Side-chain swaps in an antibody Fv against acyl-CoA binding protein 3

The target is acyl-CoA binding protein 3, isoform A, from Cyclorrhapha.

Target sequence, whose residues take no prefix: MVSFEEATELANKFTKKPTDAEFLEFYGLFKQATVGDVNIEKPGALALKDKAKYEAWSSNKGLSKEAAKEAYVKVYEKYAPKYA

Starting Fv, with heavy (H:) and light (L:) chains each numbered sequentially: VH: QVQLVQSGAEVKKPGASVKVSCKASGYTSTDYLIHWVRQAPGQGLEWMGRILPKDGDTKYAPRLQDRVTMTRDTSTSTVYMELSSLRSEDTAVYYCARSGGVLDNGFYWGQGTTVTVSS VL: DVVMTQSPLSLPVTLGQPASISCKSSQSLVDDDGDTRLNWFQQRPGQSPRRLIYEGSNRDSGVPDRFSGSGSGTDFTLKISRVEAEDVGVYYCMQDLQEPGTFGQGTRLEIK

Predicted structure:
């Protein structure tokens, strides 16, 4: 089982691009794990990625940083056979 | 390849409305914002607003919000911009443009549609 | 609204020489992920605009490496290391940090 830090490094080296939904699953947990609960206001809709990133992060509100790290590693393990 | 193809040139009288279409191909058109930008003769670019075709969500520039309406037809991968109560200063080339999505960061422009408002 | 101010508005350049265009924003363009929300567009005569630079310094696909973007927070620069005849046109900076998206006034690059 890899650490959170190892999982983030390995996920950045995937040989295929994930889908938008898969990317957002990683992104939301990464922000929760490193920053904690969402601490920005809901962005305007000028760029789709900003709204999607906000929603992915805020959907993890309430997870401790440690729980978010564990969840991130599980998401990595779920997708590593497909993309590593 | 991503393409945005716009409807042809229009000549209108003051007080009329114009509706310009923008047909998308080469990507999943519902998932990306389409912006409308206009350019009066010899002038710079002015952002008019944008629509997300998936749910029809719109945002308009405050200067134009009382006169502009953006809609879509997802079955034909087409978005529309309608500008009402036309004035001579609305004479411009009107562009549609696709901005980037979550991972696909490409930015693409339509060919432009000339709208001339003259009495 | 975020005001984008370009200088110069007209830029005559000798072929083969460098060119530099400034853009200043009325507020910081750095978003909460640390990305700079500044774009540069080129519009050749009679054509639609084309994006050259996104996020302050990244070249778009197919853009020659003689184009580079730099800058911080509120002050940005587009540079052309050696101007070619095909570079004639108007250059716009644009912010996409917040709505409404806003453009600079444009810089007209001409060969003298």
């Amino acid at each position: 089982m890899v650490s959170f830090e190892e999982a983030t490094e390995l996920a950045n080296k995937f040989t295929k691009k994930p889908t938008d939904a898969e990317f957002l699953e990683f992104y939301g947990l990464f922000k929760q794990a490193t920053v904690g609960d969402v601490n920005i206001e809901k962005p305007g809709a000028l760029a789709l990625k900003d709204k999607a990133k906000y929603e992915a992060w805020s959907s993890n509100k309430g997870l401790s940083k440690e729980a978010a790290k564990e969840a991130y590693v599980k998401v990595y393990e779920k997708y590593a056979p497909k993309y590593a | 390849q991503v393409q945005l193809v716009q409807s042809g040139a229009e000549v209108k009288k003051p007080g009329a409305s114009v509706k310009v279409s923008c047909k998308a191909s080469g990507y999943t058109s519902t998932d990306y914002l389409i912006h409308w930008v206009r350019q009066a003769p010899g002038q710079g670019l002015e952002w008019m607003g944008r629509i997300l075709p998936k749910d029809g969500d719109t945002k308009y520039a405050p200067r134009l919000q009382d006169r502009v309406t953006m809609t879509r037809d997802t079955s034909t991968s087409t978005v529309y911009m309608e500008l009402s109560s036309l004035r001579s200063e609305d004479t411009a080339v009107y562009y549609c443009a696709r901005s980037g999505g979550v991972l696909d960061n490409g930015f693409y422009w339509g060919q432009g549609t000339t709208v001339t408002v003259s009495s | 609204d975020v005001v984008m101010t370009q200088s110069p508005l007209s830029l005559p350049v000798t072929l083969g020489q460098p060119a530099s265009i400034s853009c200043k924003s009325s507020q910081s363009l750095v978003d909460d992920d640390g990305d700079t929300r500044l774009n540069w567009f080129q519009q050749r005569p009679g054509q639609s605009p084309r994006r050259l630079i996104y996020e302050g310094s990244n070249r778009d696909s197919g853009v020659p490496d003689r184009f580079s973007g730099s800058g911080s927070g509120t002050d940005f620069t587009l540079k052309i290391s050696r101007v070619e005849a095909e570079d004639v046109g108007v250059y716009y900076c644009m912010q996409d940090l917040q709505e409404p998206g806003t453009f600079g006034q444009g810089t007209r690059l001409e060969i003298k």

Every structure and every change in binding here is computed rather than measured.

If we make H:L33K, do we lose affinity?

Prediction: Yes, affinity falls sharply. In the starting design, H:L33 in CDR-H1 rests against A47 and L48 in a target loop. With lysine there, the mutant has no reliable binding pose, probably because a charge is poorly accommodated against these nonpolar side chains.

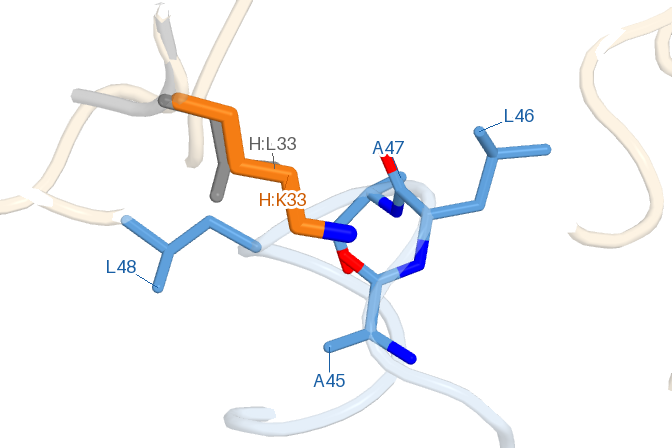
H:L33K overlaid on the earlier pose near target A47 and L48, with the old side chain gray, the new one orange and target residues blue. Throughout, dashed lines are the polar contacts of just the one model drawn; the text counts only contacts that most of the models share.

Imagine a version that differs from the start only by L:Q98H. How would its affinity compare?

Prediction: Higher, and this mutant becomes the current lead. Glutamine and histidine at this CDR-L3 position both only graze target L46, while neighbouring L:E99 loses its packing against A45. These contacts do not explain the gain.

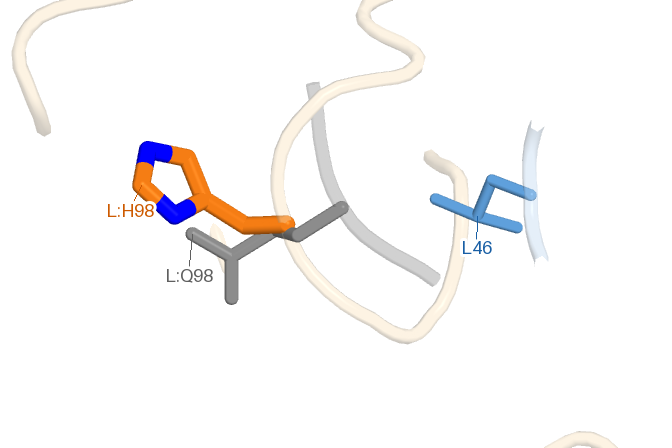
L:Q98H beside target L46.

Suppose L:D32Y and L:G101S were present. Would the current lead become a poorer binder?

Prediction: Yes, a much poorer one. L:D32 in CDR-L1 forms a salt bridge with target K31 and lies against I40, while L:G101 in CDR-L3 just brushes L46. The mutant cannot be placed with confidence. Both swaps add bulk, so either could crowd the interface.

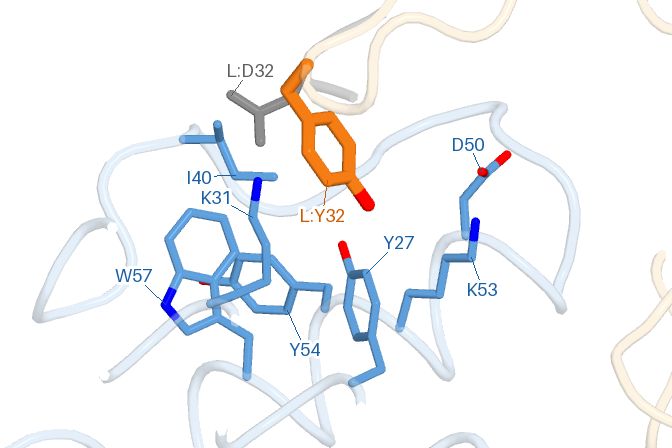
L:D32Y among target K31, I40 and K53.

Does H:L52F leave binding intact?

Prediction: No, it severely impairs binding. H:L52 in CDR-H2 meets target L48, leucine against leucine, and phenylalanine yields no dependable pose. Since the side chain remains hydrophobic, the likely difficulty is the size and flat shape of the ring.

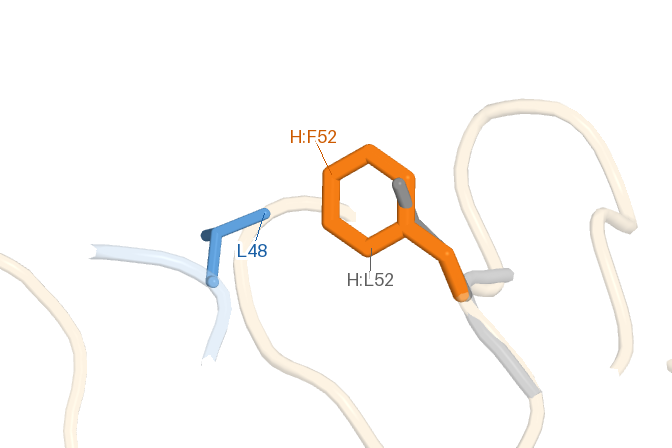
H:L52F overlaid on the earlier pose beside target L48.

If we make L:D32S, do we lose affinity?

Prediction: No, affinity is roughly kept, and the current lead stays. Serine still touches target I40 and replaces the salt bridge to K31 with a backbone hydrogen bond. Elsewhere, H:R50 and H:L103 lose packing against A45 and K17 respectively, and L:R37 approaches the similarly charged K49. The negative charge of L:D32 appears dispensable.

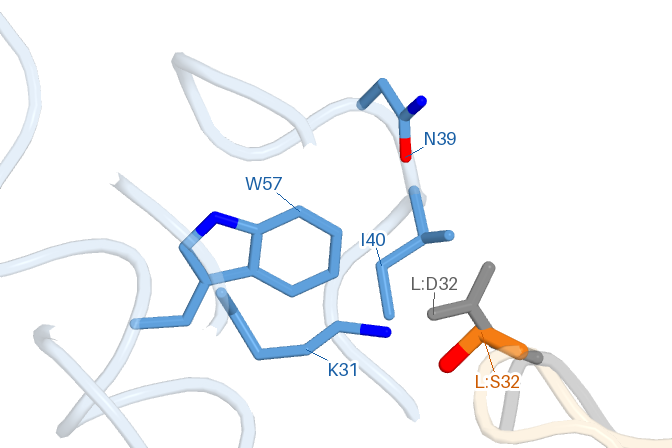
L:D32S near target K31 and I40.

Imagine the current lead with H:D31I as its only change. How would its affinity compare?

Prediction: Far lower, with no convincing pose. H:D31 in CDR-H1 makes only glancing contact with target L48, which hardly accounts for so large a loss. A nearby target leucine seems to be no guarantee that a hydrophobic swap will help.

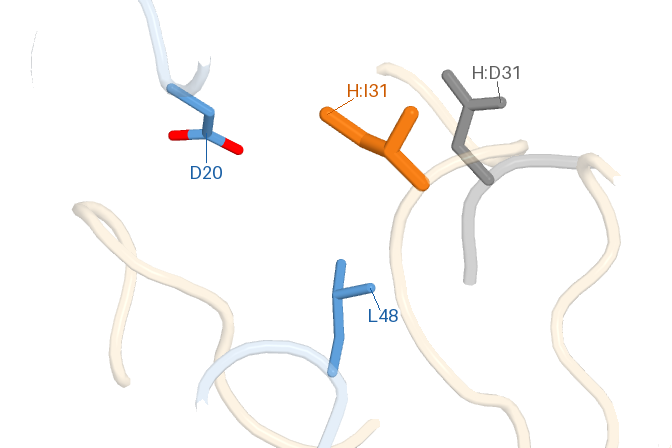
H:D31I with target D20 and L48.

Suppose H:L33I and H:R50K were present. Would this Fv become a poorer binder?

Prediction: Yes, a far poorer one. H:L33 covers target A47 and L48, while H:R50 in CDR-H2 leans on A45 and hydrogen-bonds to its backbone. The mutant has no trustworthy pose. Both swaps look conservative, but isoleucine branches closer to the backbone than leucine, and lysine lacks arginine's broad array of hydrogen-bond donors. Either difference could spoil the fit.

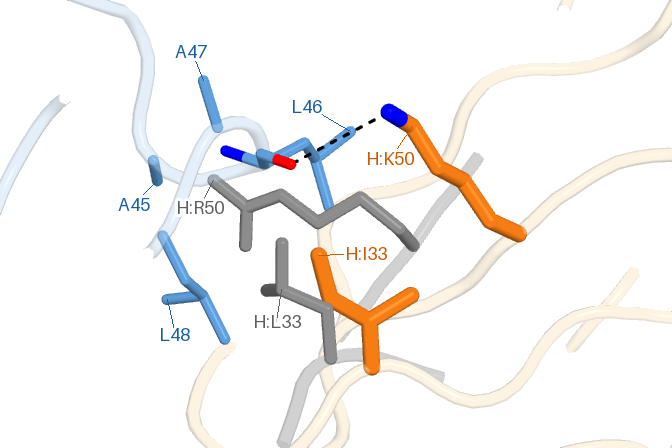
H:L33I and H:R50K beside target A45 through L48.

Do H:G100W and H:V102W together leave binding intact?

Prediction: No, they greatly impair it. In CDR-H3, H:G100 skims target L48, and H:V102 nestles against D20, F23 and L24 on a helix. With two tryptophans the pose becomes uncertain. There may be too little room for the rings, though we cannot tell which matters more.

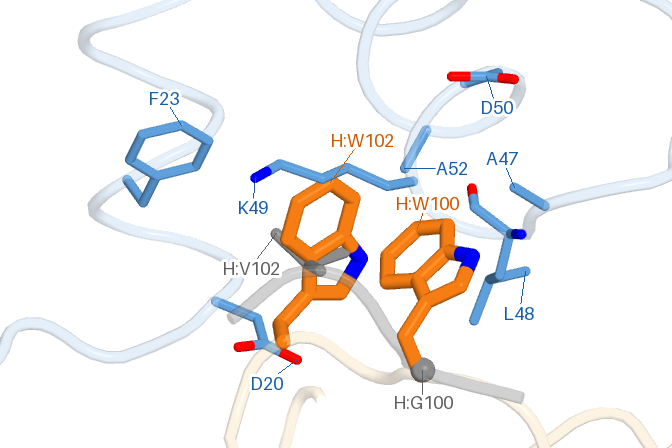
H:G100W and H:V102W overlaid on the earlier pose near target D20, F23 and L48.

If we make L:D33W and L:D35Y, do we lose affinity?

Prediction: Yes, a great deal. L:D33 in CDR-L1 packs against target Y27, hydrogen-bonds to it, and forms salt bridges with K31 and K53. L:D35 only just reaches K53. No reliable pose remains after the swaps, plausibly because neutral aromatic rings cannot replace carboxylates beside these lysines.

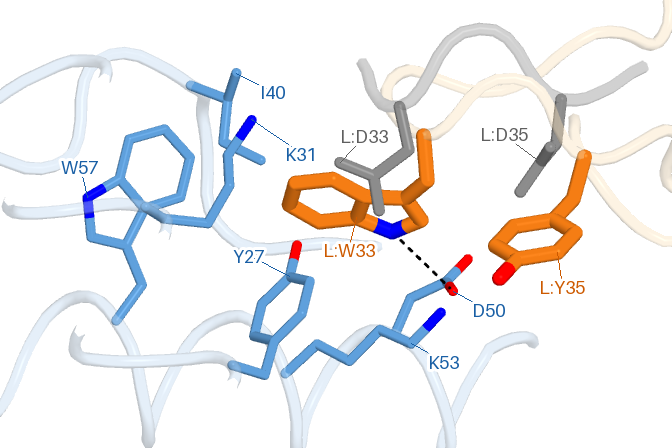
L:D33W and L:D35Y near target Y27, K31 and K53.

Imagine a version that differs from the current lead only by L:D32F and L:D33Q. How would its affinity compare?

Prediction: Much lower, and its placement is uncertain. The swaps remove both carboxylates that pair with target K31, one of which also holds Y27 and K53. Because serine is tolerated in place of L:D32, suspicion falls on losing L:D33, but this pair does not isolate it.

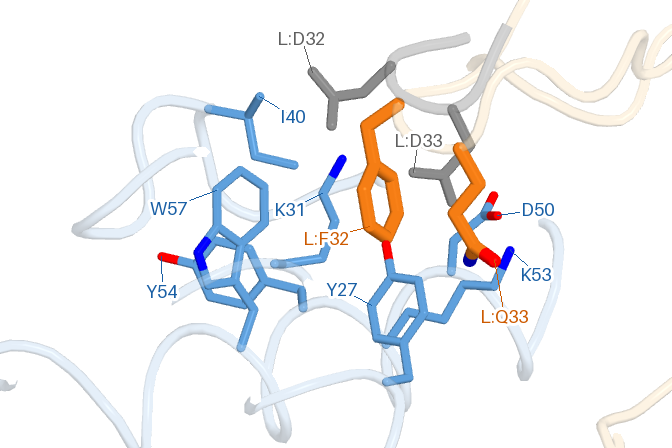
L:D32F and L:D33Q overlaid on the earlier pose near target Y27, K31, I40 and K53.

Suppose H:S99M were present. Would the current lead become a poorer binder?

Prediction: Yes, a much poorer one. This CDR-H3 serine grazes target L46, and methionine grazes both L46 and A47. New hydrogen bonds involving backbone atoms link H:H35 to L46 and H:L103 to D20, while H:L103 leaves K17 and L:R37 nears the positive K49. These mixed changes do not explain the size of the loss.

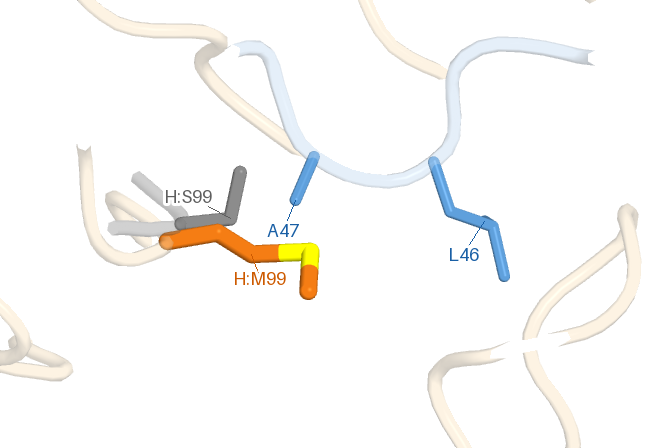
H:S99M beside target L46 and A47.

Do L:D96L and L:E99D together leave binding intact?

Prediction: Yes, and they improve it, so both CDR-L3 swaps join L:Q98H in the current lead. Where L:D96 scarcely reaches target L46, leucine packs against it. The shorter L:D99 keeps its contact with L46 but gives up glutamate's packing on G44 and hydrogen bond to the A45 backbone.

The heavy chain adjusts too. H:L33 trades L48 for L46, H:D55 pairs with K51 and H:K59 meets G44, while H:H35 and H:R50 lose packing against L46 and A45 respectively. A more hydrophobic setting for L46 is a plausible source of the gain, though neither swap can claim it alone.

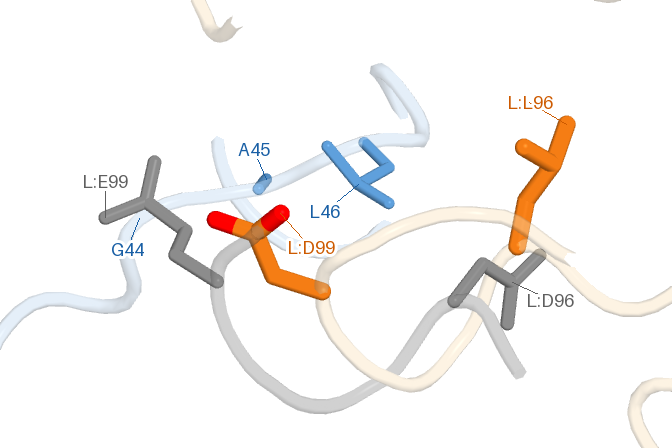
L:D96L and L:E99D around target G44, A45 and L46.

If we make H:D55S, do we lose affinity?

Prediction: Yes, affinity falls steeply. H:D55 in CDR-H2 forms a salt bridge with target K51 in the current lead, and the serine mutant has no dependable pose. The missing charge may contribute, although that bridge need not be the whole explanation.

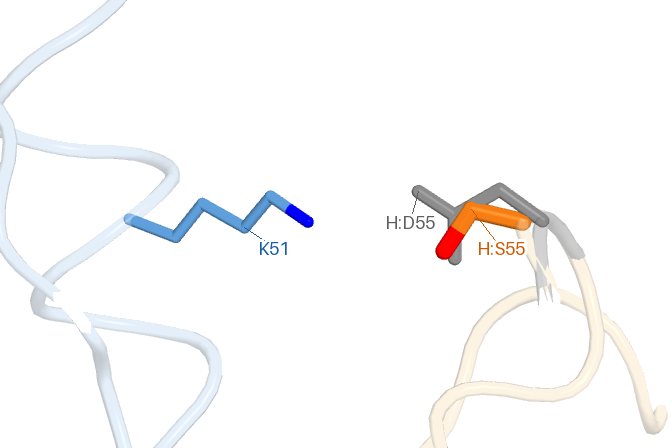
H:D55S overlaid on the earlier pose beside target K51.

Imagine the current lead changed only by H:V102I. How would its affinity compare?

Prediction: Lower. Isoleucine keeps valine's contacts with target D20, F23 and L24 and also reaches A52, while H:L33 regains L48. The contacts offer no clear reason for the decline, a reminder that touching more of the target need not mean fitting it better.

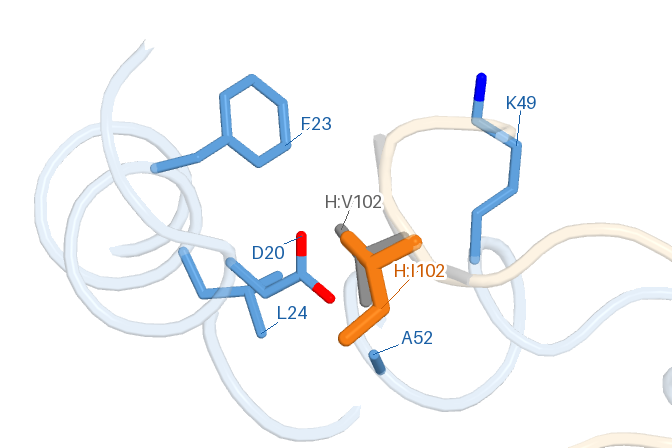
H:V102I among target D20, F23, L24 and A52.

Suppose H:D31N and H:G101E were present. Would this Fv become a poorer binder?

Prediction: Yes, a far poorer one, with no credible pose. H:D31 brushes target L48, and H:G101 in CDR-H3 lightly touches D20, L48 and K49. Glutamate could crowd that space or repel D20. Yet H:D31I also fares badly, so losing the aspartate may matter as well.

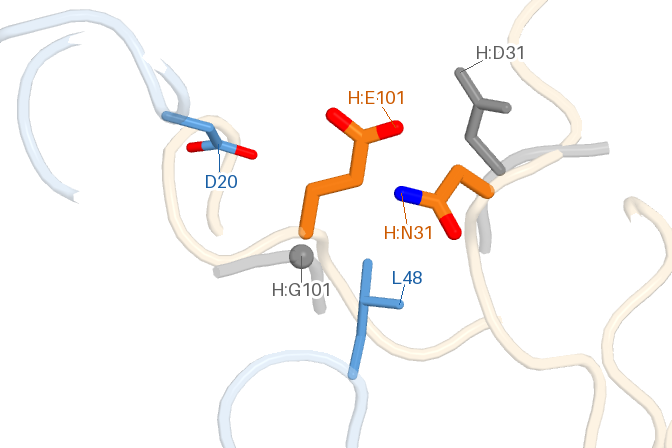
H:D31N and H:G101E overlaid on the earlier pose near target D20 and L48.

Does L:D32F on its own leave binding intact?

Prediction: Yes, and it improves it, so the swap enters the current lead. By now L:D32 only skims target I40, whereas phenylalanine packs against I40 and K53. The ring probably suits isoleucine and the hydrocarbon stretch of lysine. The gain comes although H:K59 leaves G44 and the salt bridges from H:D55 to K51 and L:D35 to K53 disappear. This adds to the suspicion of L:D33Q in the earlier pair, though CDR-L3 now differs too.

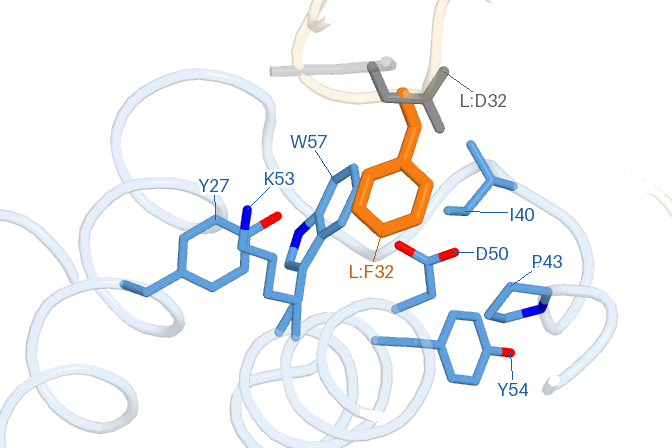
L:D32F near target I40, P43 and K53.

If we make H:V102I with L:F32 now in place, do we lose affinity?

Prediction: No, affinity is about the same, and the current lead keeps valine. Isoleucine again adds target A52 to its contacts with D20, F23 and L24, and L:F32 now reaches P43. The extra methylene brings no predicted benefit in either setting, and its cost seems to depend on the rest of the interface.

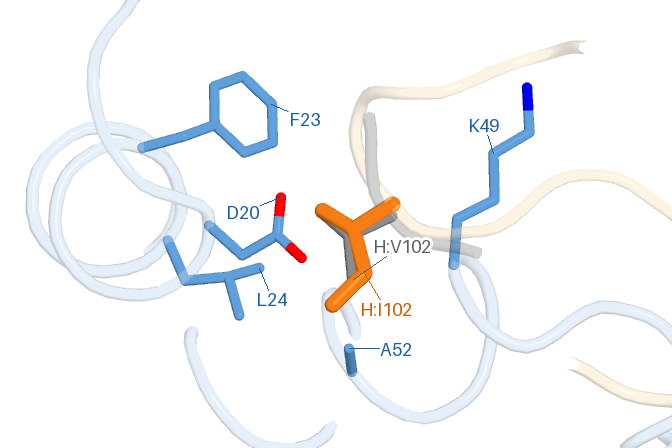
H:V102I with target D20, F23, L24 and A52.

Imagine a version that differs from the current lead only by H:L33D. How would its affinity compare?

Prediction: Far lower. H:L33 now lies against target L46 and A47, and the aspartate mutant cannot be placed reliably. As with lysine, the likely problem is a charged group facing a nonpolar patch.

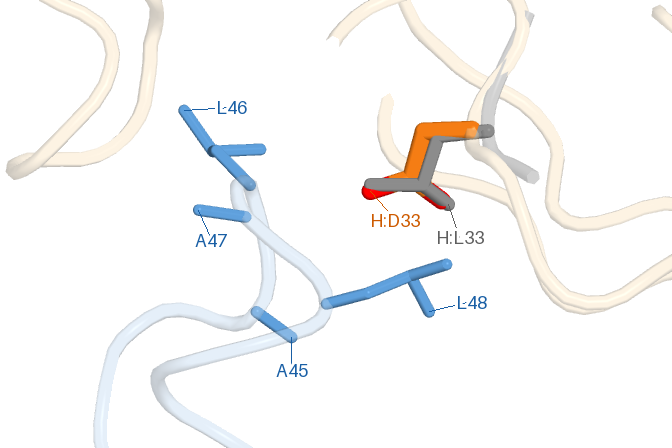
H:L33D overlaid on the earlier pose near target L46 and A47.

The best design overall carries L:D32F, L:D96L, L:Q98H and L:E99D, with the heavy chain unchanged. It is predicted to bind far better than the start, and its interface is modelled with moderate confidence.

Its sequence: VH: QVQLVQSGAEVKKPGASVKVSCKASGYTSTDYLIHWVRQAPGQGLEWMGRILPKDGDTKYAPRLQDRVTMTRDTSTSTVYMELSSLRSEDTAVYYCARSGGVLDNGFYWGQGTTVTVSS VL: DVVMTQSPLSLPVTLGQPASISCKSSQSLVDFDGDTRLNWFQQRPGQSPRRLIYEGSNRDSGVPDRFSGSGSGTDFTLKISRVEAEDVGVYYCMQLLHDPGTFGQGTRLEIK

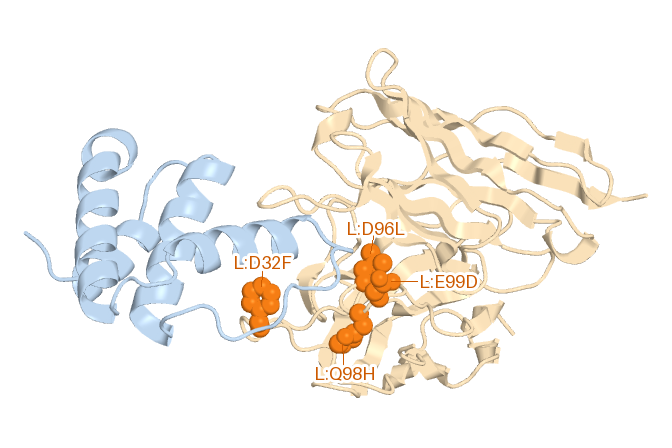
The whole final complex, with the target pale blue, the binder pale orange and side chains that differ from the start as orange spheres.

What, then, does this target want from a binder? The predictions favor a largely hydrophobic cradle for target L46, formed by H:L33, H:W47 and L:L96 with help from H:K59 and L:D99, while H:R50 hydrogen-bonds to the A45 backbone. They favor aliphatic H:V102 and H:L103 against the helix bearing F23, and aromatic L:F32 against I40 and K53. Around this packing, the best design keeps complementary charges: L:D33 with K31 and K53, L:R37 with D50, and L:E55 with K49. L:H98, H:D31, H:D55 and H:S99 are also preferred over the alternatives tried, for reasons the final contacts leave unclear.

The predictions disfavor either charge in place of H:L33 and phenylalanine in place of H:L52, and they give no reward for enlarging H:V102. On the weaker evidence of paired swaps, they also argue against replacing L:D33 or putting large side chains at H:G100 and H:G101.